Student: The target is the DRBM domain of Arabidopsis thaliana double-stranded RNA-binding protein 1: LCKNLLQEYAQKMNYAIPLYQCQKVETLGRVTQFTCTVEIGGIKYTGAATRTKKDAEISAGRTALLAIQS

The starting binder is an antibody Fv, numbered sequentially along each chain: VH: EVQLVQSGAEVKKPGSSVKVSCKASGGTFSYYAVSWVRQAPGQGLEWMGGIFLFFGSINYAQKFQGRVTITADESTSTAYMELSSLRSEDTAVYYCARKDRGPGKSTPSWGQGTLVTVSS VL: NFMLTQPHSVSESPGKTVTISCTRSSGSIGSNDVYWYQQRPGSAPTTVIYRNNKRASGVPDRFSGSIDSSSNSASLTISGLKTEDEADYYCQSYDDSLRVKVFGGGTKLTVL

Predicted starting complex, target first:
């Protein structure tokens, strides 16, 4: 799970636990979507717009994990 | 500051393999991604692949898929890159690179480079 | 995947300012952090800019990085040019979909 793995990484690096902040957005013919930003190690990562807040958080966490690996 | 020390220069024949090492000092090795980047004479930087032990991930550039193997030994803080079926166009300086430690810092550190010469 | 395009070479006189561009071919330049590396002849690259606009330790404040969404590009700006700035400069970003790092082709900076 992306969120659990990101939290474990933050703990190992002695960072604060990841902080998620989500927003509603209007895209694609007024379909309500969500985007989330996660902050870890002082860096913010924004995921893709998704139909649920839960998936938006997962997307943000996945974006952070990929960036950490780059 | 993390220091990356690579193995020495090698001269290889076409068709053989080379394995370059990259030892990281001063840090928890498995918590940072290590990338391998090469540079042929007079050419730019070309990413080959990378490993991140903590996440159990290894990724390769498509160009090298099937010829490159990247591994790491957590206990010695050493990453390895092995390139097989060597050709003359594989002659290059091979670098390892890793991000620095610390909150808010994400600056890559580079090894000194390893010259690999492939000639008959 | 996307490409990062840099000018092949740029030149300028000591004391002046140059800007080296790094244009992303598809997707947004803002999707992933951009890094800038300096490589002097015969030396390993060193990091000058990380996360778009942060200077690495020991890098003079005359080096700066920026992102321009309208041109889909990143820029490295060096003011007060010194002869020691003569080097090759590379931008680098990351392709999320392929999980690979992407380097620009490099720019040779000549200080006349």
């Amino acid at each position: 799970l992306c969120k659990n793995l990101l939290q474990e990484y933050a703990q190992k690096m002695n960072y604060a636990i990841p902080l998620y902040q989500c927003q509603k957005v209007e895209t694609l013919g007024r379909v309500t979507q969500f985007t989330c930003t996660v902050e870890i190690g002082g860096i913010k990562y924004t995921g893709a717009a998704t139909r649920t807040k839960k998936d938006a958080e997962i997307s943000a966490g996945r974006t952070a994990l990929l960036a950490i690996q780059s | 500051e993390v220091q990356l020390v690579q193995s020495g220069a090698e001269v290889k024949k076409p068709g053989s393999s080379v394995k370059v090492s990259c030892k990281a000092s001063g840090g928890t090795f498995s918590y940072y991604a290590v990338s391998w980047v090469r540079q042929a004479p007079g050419q730019g930087l070309e990413w080959m692949g990378g490993i991140f032990l903590f996440f159990g991930s290894i990724n390769y550039a498509q160009k090298f898929q099937g010829r490159v193997t990247i591994t790491a030994d957590e206990s010695t803080s050493t990453a390895y890159m092995e390139l097989s079926s060597l050709r003359s166009e594989d002659t290059a300086v091979y670098y390892c690179a890793r991000k620095d430690r610390g909150p808010g810092k994400s600056t890559p550190s580079w090894g000194q480079g390893t010259l690999v010469t492939v000639s008959s | 995947n996307f490409m990062l395009t840099q000018p092949h070479s740029v030149s300028e006189s000591p004391g002046k300012t140059v800007t080296i561009s790094c244009t992303r071919s598809s997707g947004s330049i803002g999707s992933n952090d951009v890094y800038w590396y300096q490589q002097r002849p015969g030396s390993a690259p060193t990091t000058v800019i990380y996360r778009n606009n942060k200077r690495a330790s020991g890098v003079p404040d005359r080096f700066s990085g920026s992102i321009d969404s309208s041109s889909n590009s990143a820029s490295l700006t060096i003011s007060g040019l010194k002869t020691e700035d003569e080097a090759d400069y590379y931008c680098q970003s990351y392709d999320d979909s392929l999980r690979v790092k992407v380097f620009g082709g490099g720019t040779k900076l000549t200080v006349l």

Which site are we looking at?

Tutor: A mostly helical surface, including target L5, Y9, M13 and R62 to Q69, with Y15, G41 and S70 in loops. Nothing is measured in a lab: structures and effects alike are computed. Each mutant is compared with the working design, the best so far.

Student: What does VH S57D + S106I do, in CDR-H2 and CDR-H3?

Tutor: The starting Fv has no reliable placement on the target, so its contacts are unknown, including those of these serines. Predicted affinity is lower. The mutant adds charge and hydrophobic bulk, but its pose is also uncertain, leaving the cause open.

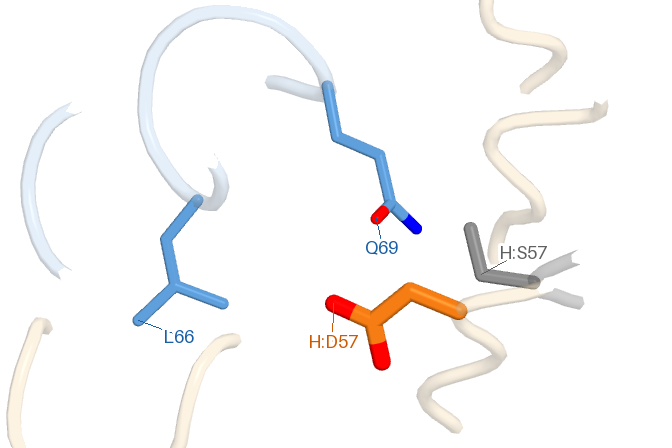
VH S57D is shown with target L66 and Q69, the old side chain gray, the new one orange and the target's residues blue. Each close-up shows one of several predicted models, with close polar atoms joined by dashes; the description keeps to bonds found in a majority of the models.

Student: And VH F52S + VL Y94F, at aromatics in CDR-H2 and CDR-L3?

Tutor: The pair is predicted to bind more weakly. One edit removes a ring and the other a hydroxyl, and neither can be singled out.

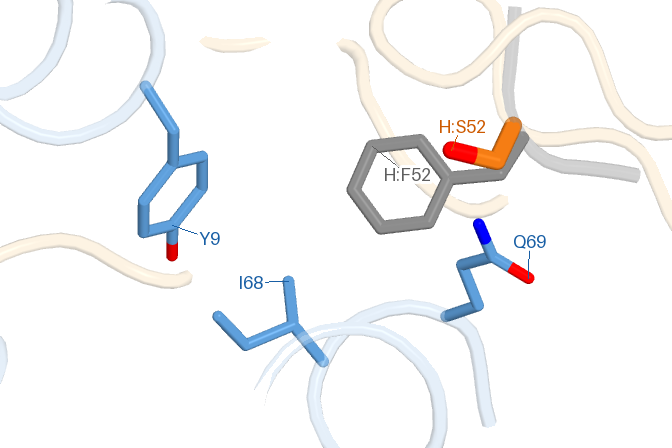
VH F52S is shown with target Y9, I68 and Q69.

Student: What about VH F54K alone, in CDR-H2?

Tutor: It is predicted to be damaging. The position may prefer a hydrophobic ring to a flexible cation, though no dependable pose backs that up.

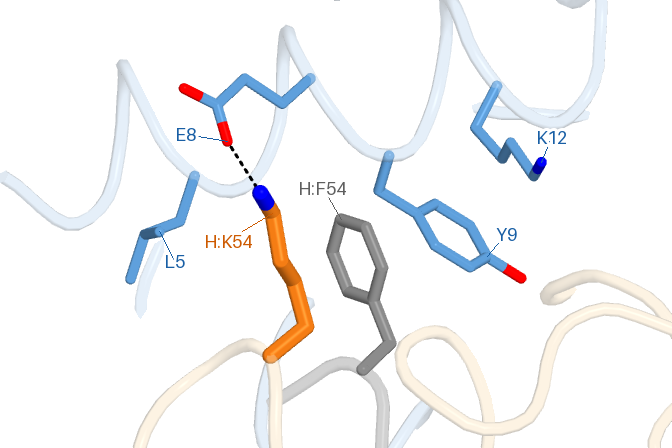
VH F54K appears with target L5, E8, Y9 and K12.

Student: How does VH G104R fare, in CDR-H3?

Tutor: Predicted binding is weaker. Placement stays unresolved, but perhaps the loop needs glycine's flexibility or small size.

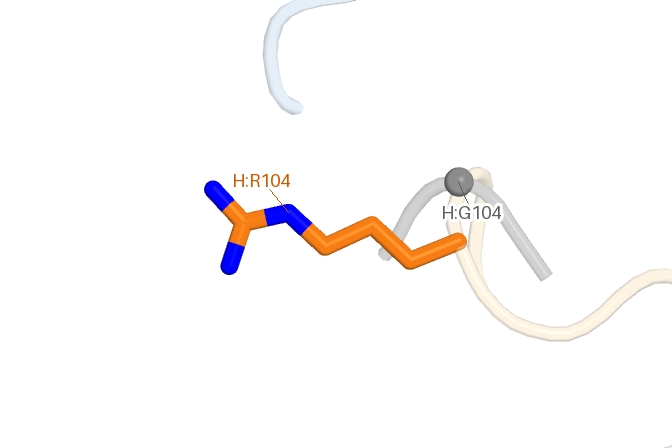
VH G104R is shown with the old binder overlaid on the new pose and no target residue near enough to draw.

Student: VL Y94A trims a tyrosine to a methyl group. What follows?

Tutor: It is predicted to be tolerated, without a gain, so it is not kept. The alanine only grazes target S70, and the ring seems dispensable.

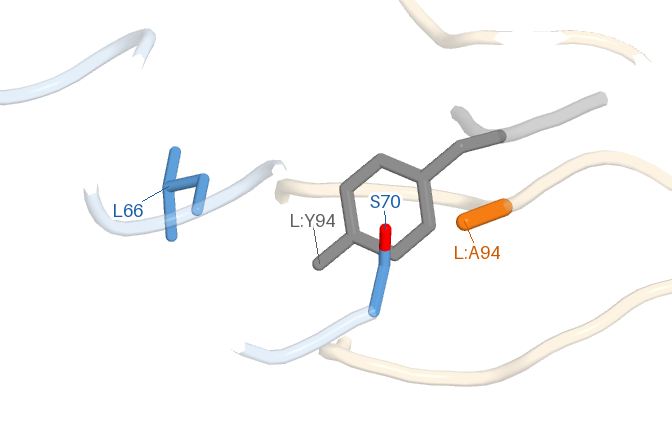
VL Y94A appears with target L66 and S70.

Student: And VH S57T + VL K101L, in CDR-H2 and CDR-L3?

Tutor: Predicted affinity is about the same. Adding a methyl and removing a charge leaves the docking uncertain.

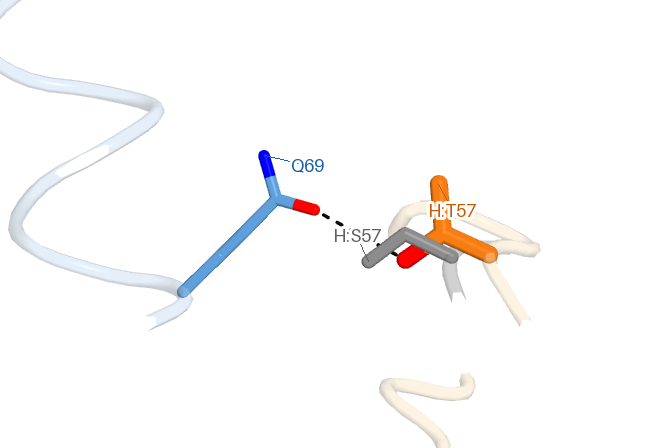
VH S57T is shown with target Q69.

Student: What about a neutral polar replacement, VL K101N?

Tutor: Predicted binding is essentially unchanged, again without trustworthy contacts. The starting design apparently gets little from this lysine.

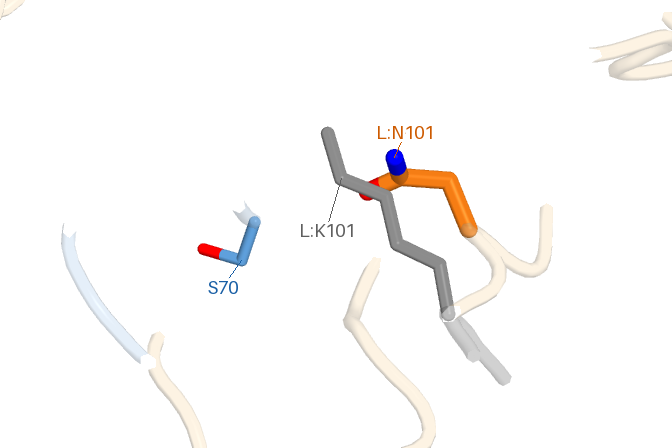
VL K101N is shown with target S70.

Student: VH A33P + F55W + R101Q changes all three VH loops. What happens?

Tutor: The combination is predicted to be tolerated, no more. A rigid proline, a larger ring and one less charge still give no settled pose.

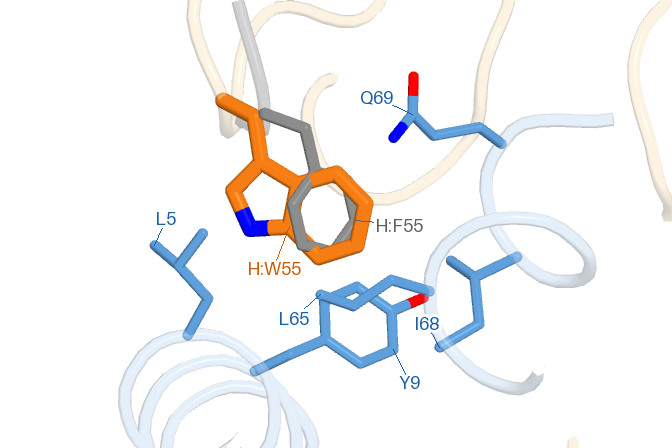
VH F55W appears with target L5, Y9, L65, I68 and Q69.

Student: And VH G102T + VL Y94D, in CDR-H3 and CDR-L3?

Tutor: They are predicted to destabilize the complex, so the start remains the working design. Either a stiffer loop or the new charge could be responsible; there are no reliable contacts to consult.

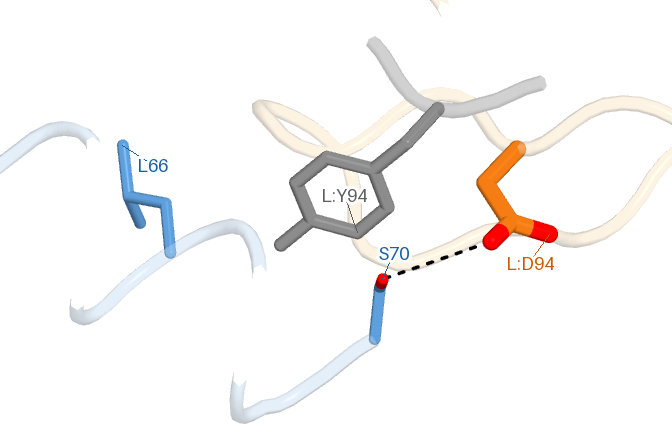
VL Y94D is shown with target L66 and S70.

Student: What about VH A33P + VH R101Q + VL Y94I?

Tutor: Predicted affinity is higher, and this becomes the working design. Contacts can now be read. VH Q101 hydrogen-bonds to the backbone of target I68, and through its own backbone to target Y15. VL I94 rests against target S70, while VH P33 brushes target I68 to S70. Both VH edits gave no gain alongside VH F55W, which hints that the isoleucine contributes, but no mutant isolates it.

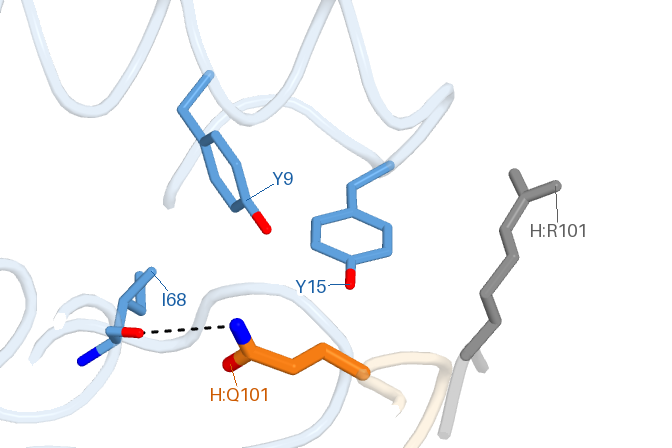
VH R101Q is shown with target Y9, Y15 and I68, the old binder overlaid on the new pose.

Student: VH Y32H + P33A + Q101R reverses two of those edits and replaces a CDR-H1 tyrosine lying against target M13. How does it do?

Tutor: Predicted binding is probably weaker, so the working design stays. VH H32 still meets target M13. VH R101 keeps the glutamine's hydrogen-bond partners and adds the backbone of target A67, while VH K99 loses its bond there. VH Y31 gains packing against target Y9. The longer arginine may simply displace the lysine, though the edits cannot be separated.

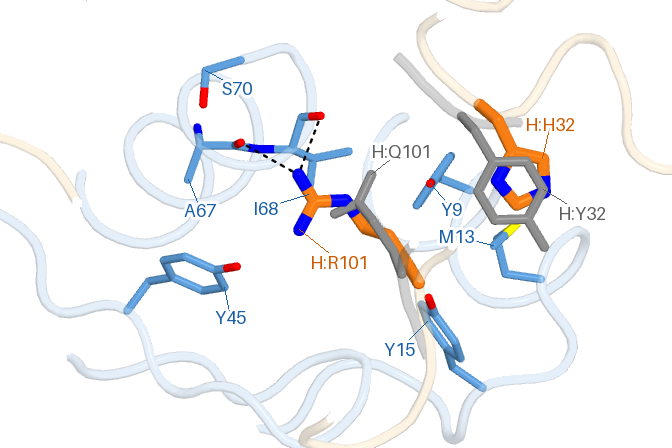
VH Q101R + Y32H appears with target residues including M13, Y15, A67 and I68.

Student: VL K101 now hydrogen-bonds to the backbone of target S70. What does VL K101T do?

Tutor: It is predicted to be damaging, and the pose becomes unreliable. Threonine is probably too short to make that bond. The earlier, tolerated replacements came in a design that may have had no such bond to lose.

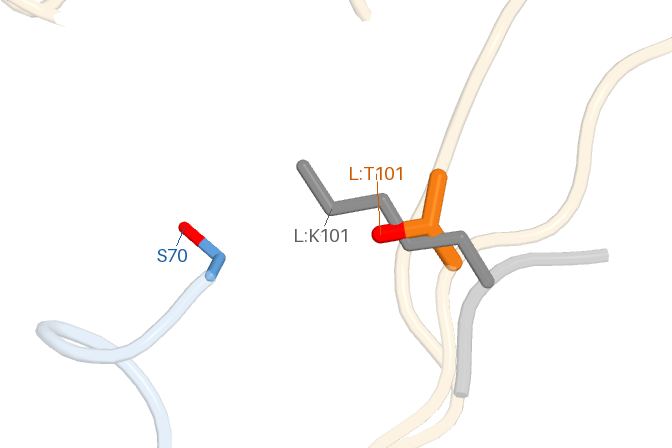
VL K101T is shown with target S70.

Student: And VH F55W + VL R99E? The phenylalanine lies against target L5, Y9, L65, I68 and Q69, while the CDR-L3 arginine just skims target L66.

Tutor: This mutant is predicted to bind more tightly, and both edits are carried forward. VH W55 keeps those contacts, reaches target L6 and hydrogen-bonds to the backbone of target L5. VL E99 forms a salt bridge with target R62 and sits against L66. Elsewhere, VH P103 meets target Y15 and the VL D96 backbone bonds to target R62, while VH Y31 loses a bond to target Y9 and VH Y32 leaves target M13.

Tryptophan plausibly fills the hydrophobic patch better while offering an NH donor, and glutamate complements a positive charge. Either or both could explain the gain.

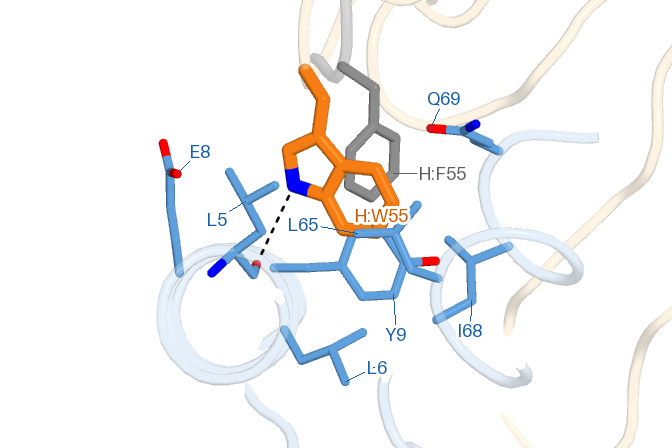
VH F55W appears with target L5, L6, E8, Y9, L65, I68 and Q69.

Student: What of VH F52M + VL V100S + VL K101V? VH F52 contacts target Y9, I68 and Q69, VL V100 has no lasting contact, and VL K101 holds target S70.

Tutor: Predicted affinity hardly moves, and the edits are not kept. Methionine covers the same residues, suggesting that hydrophobic bulk can stand in for the ring. VL S100 finds no steady partner, and VL V101 only grazes target S70. VH P103 leaves target Y15, but VH K99 now meets target S70 and VH Q101 bonds to target Y9. Those gains may offset the lost lysine bond, which is evidently not always required.

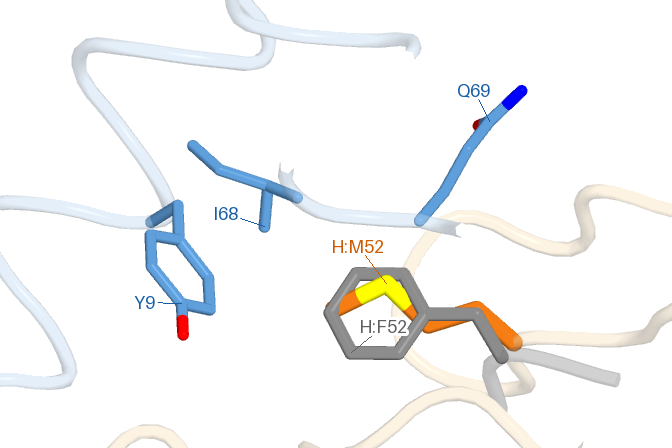
VH F52M is shown with target Y9, I68 and Q69.

Student: And VH Y32H alone, now that the tyrosine has no consistent target contact?

Tutor: It is predicted to stabilize the complex and is kept. The histidine has no consistent contact either, but CDR-H3 gains hydrogen bonds: VH Q101 to target Y9, the VH G102 backbone to target Y15, and VH G104 to target G41, backbone to backbone. The effect is presumably indirect, with the smaller ring letting the neighboring loop settle. That also points to the reversions as the likelier trouble in the earlier mutant containing this edit, although the background differed.

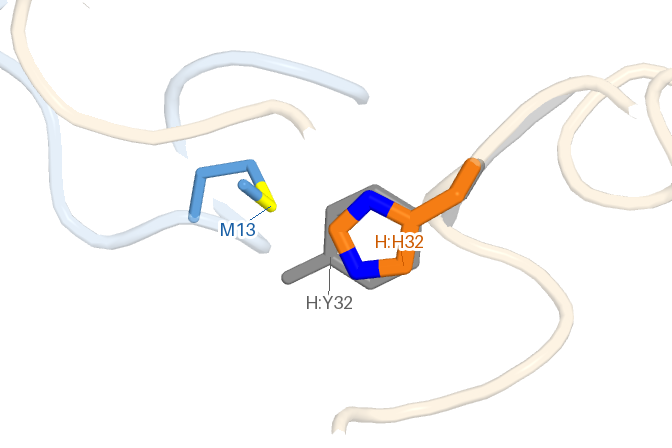
VH Y32H is shown with target M13.

Student: Which design is best overall?

Tutor: That one, carrying VH Y32H + A33P + F55W + R101Q and VL Y94I + R99E. Its predicted binding is far stronger than the start's, with moderate confidence in the modelled interface. Its sequence is: VH: EVQLVQSGAEVKKPGSSVKVSCKASGGTFSYHPVSWVRQAPGQGLEWMGGIFLFWGSINYAQKFQGRVTITADESTSTAYMELSSLRSEDTAVYYCARKDQGPGKSTPSWGQGTLVTVSS VL: NFMLTQPHSVSESPGKTVTISCTRSSGSIGSNDVYWYQQRPGSAPTTVIYRNNKRASGVPDRFSGSIDSSSNSASLTISGLKTEDEADYYCQSIDDSLEVKVFGGGTKLTVL

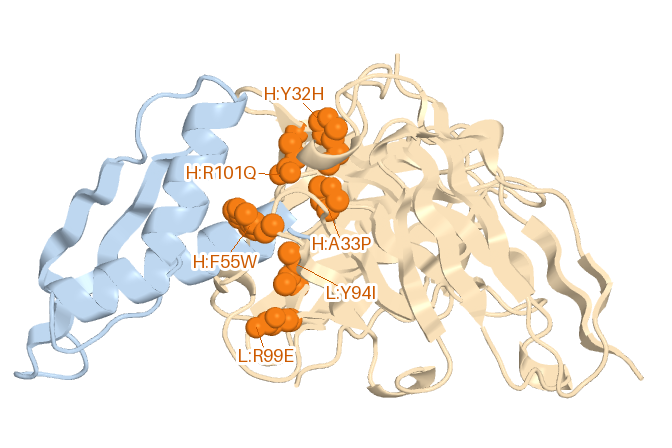
The whole final complex shows the target in pale blue and the binder in pale orange, with side chains that differ from the start as orange spheres.

Student: So what does this target want from a binder?

Tutor: The predictions favor large hydrophobic side chains in CDR-H2 against the helices around target Y9 and I68: tryptophan at VH 55, phenylalanine at VH 54, and phenylalanine or perhaps methionine at VH 52. They favor hydrogen bonds from CDR-H3, using VH K99, Q101 and the backbones of G102 and G104, with histidine and proline at VH 32 and 33. In CDR-L3, they favor an acid at VL 99 facing target R62, with VL I94 and K101 around target S70.

They disfavor lysine at VH 54, arginine at VH 104 and threonine at VL 101. The pairs VH S57D + S106I, VH F52S + VL Y94F and VH G102T + VL Y94D also look unfavorable, though only as pairs and on the uncertain starting pose.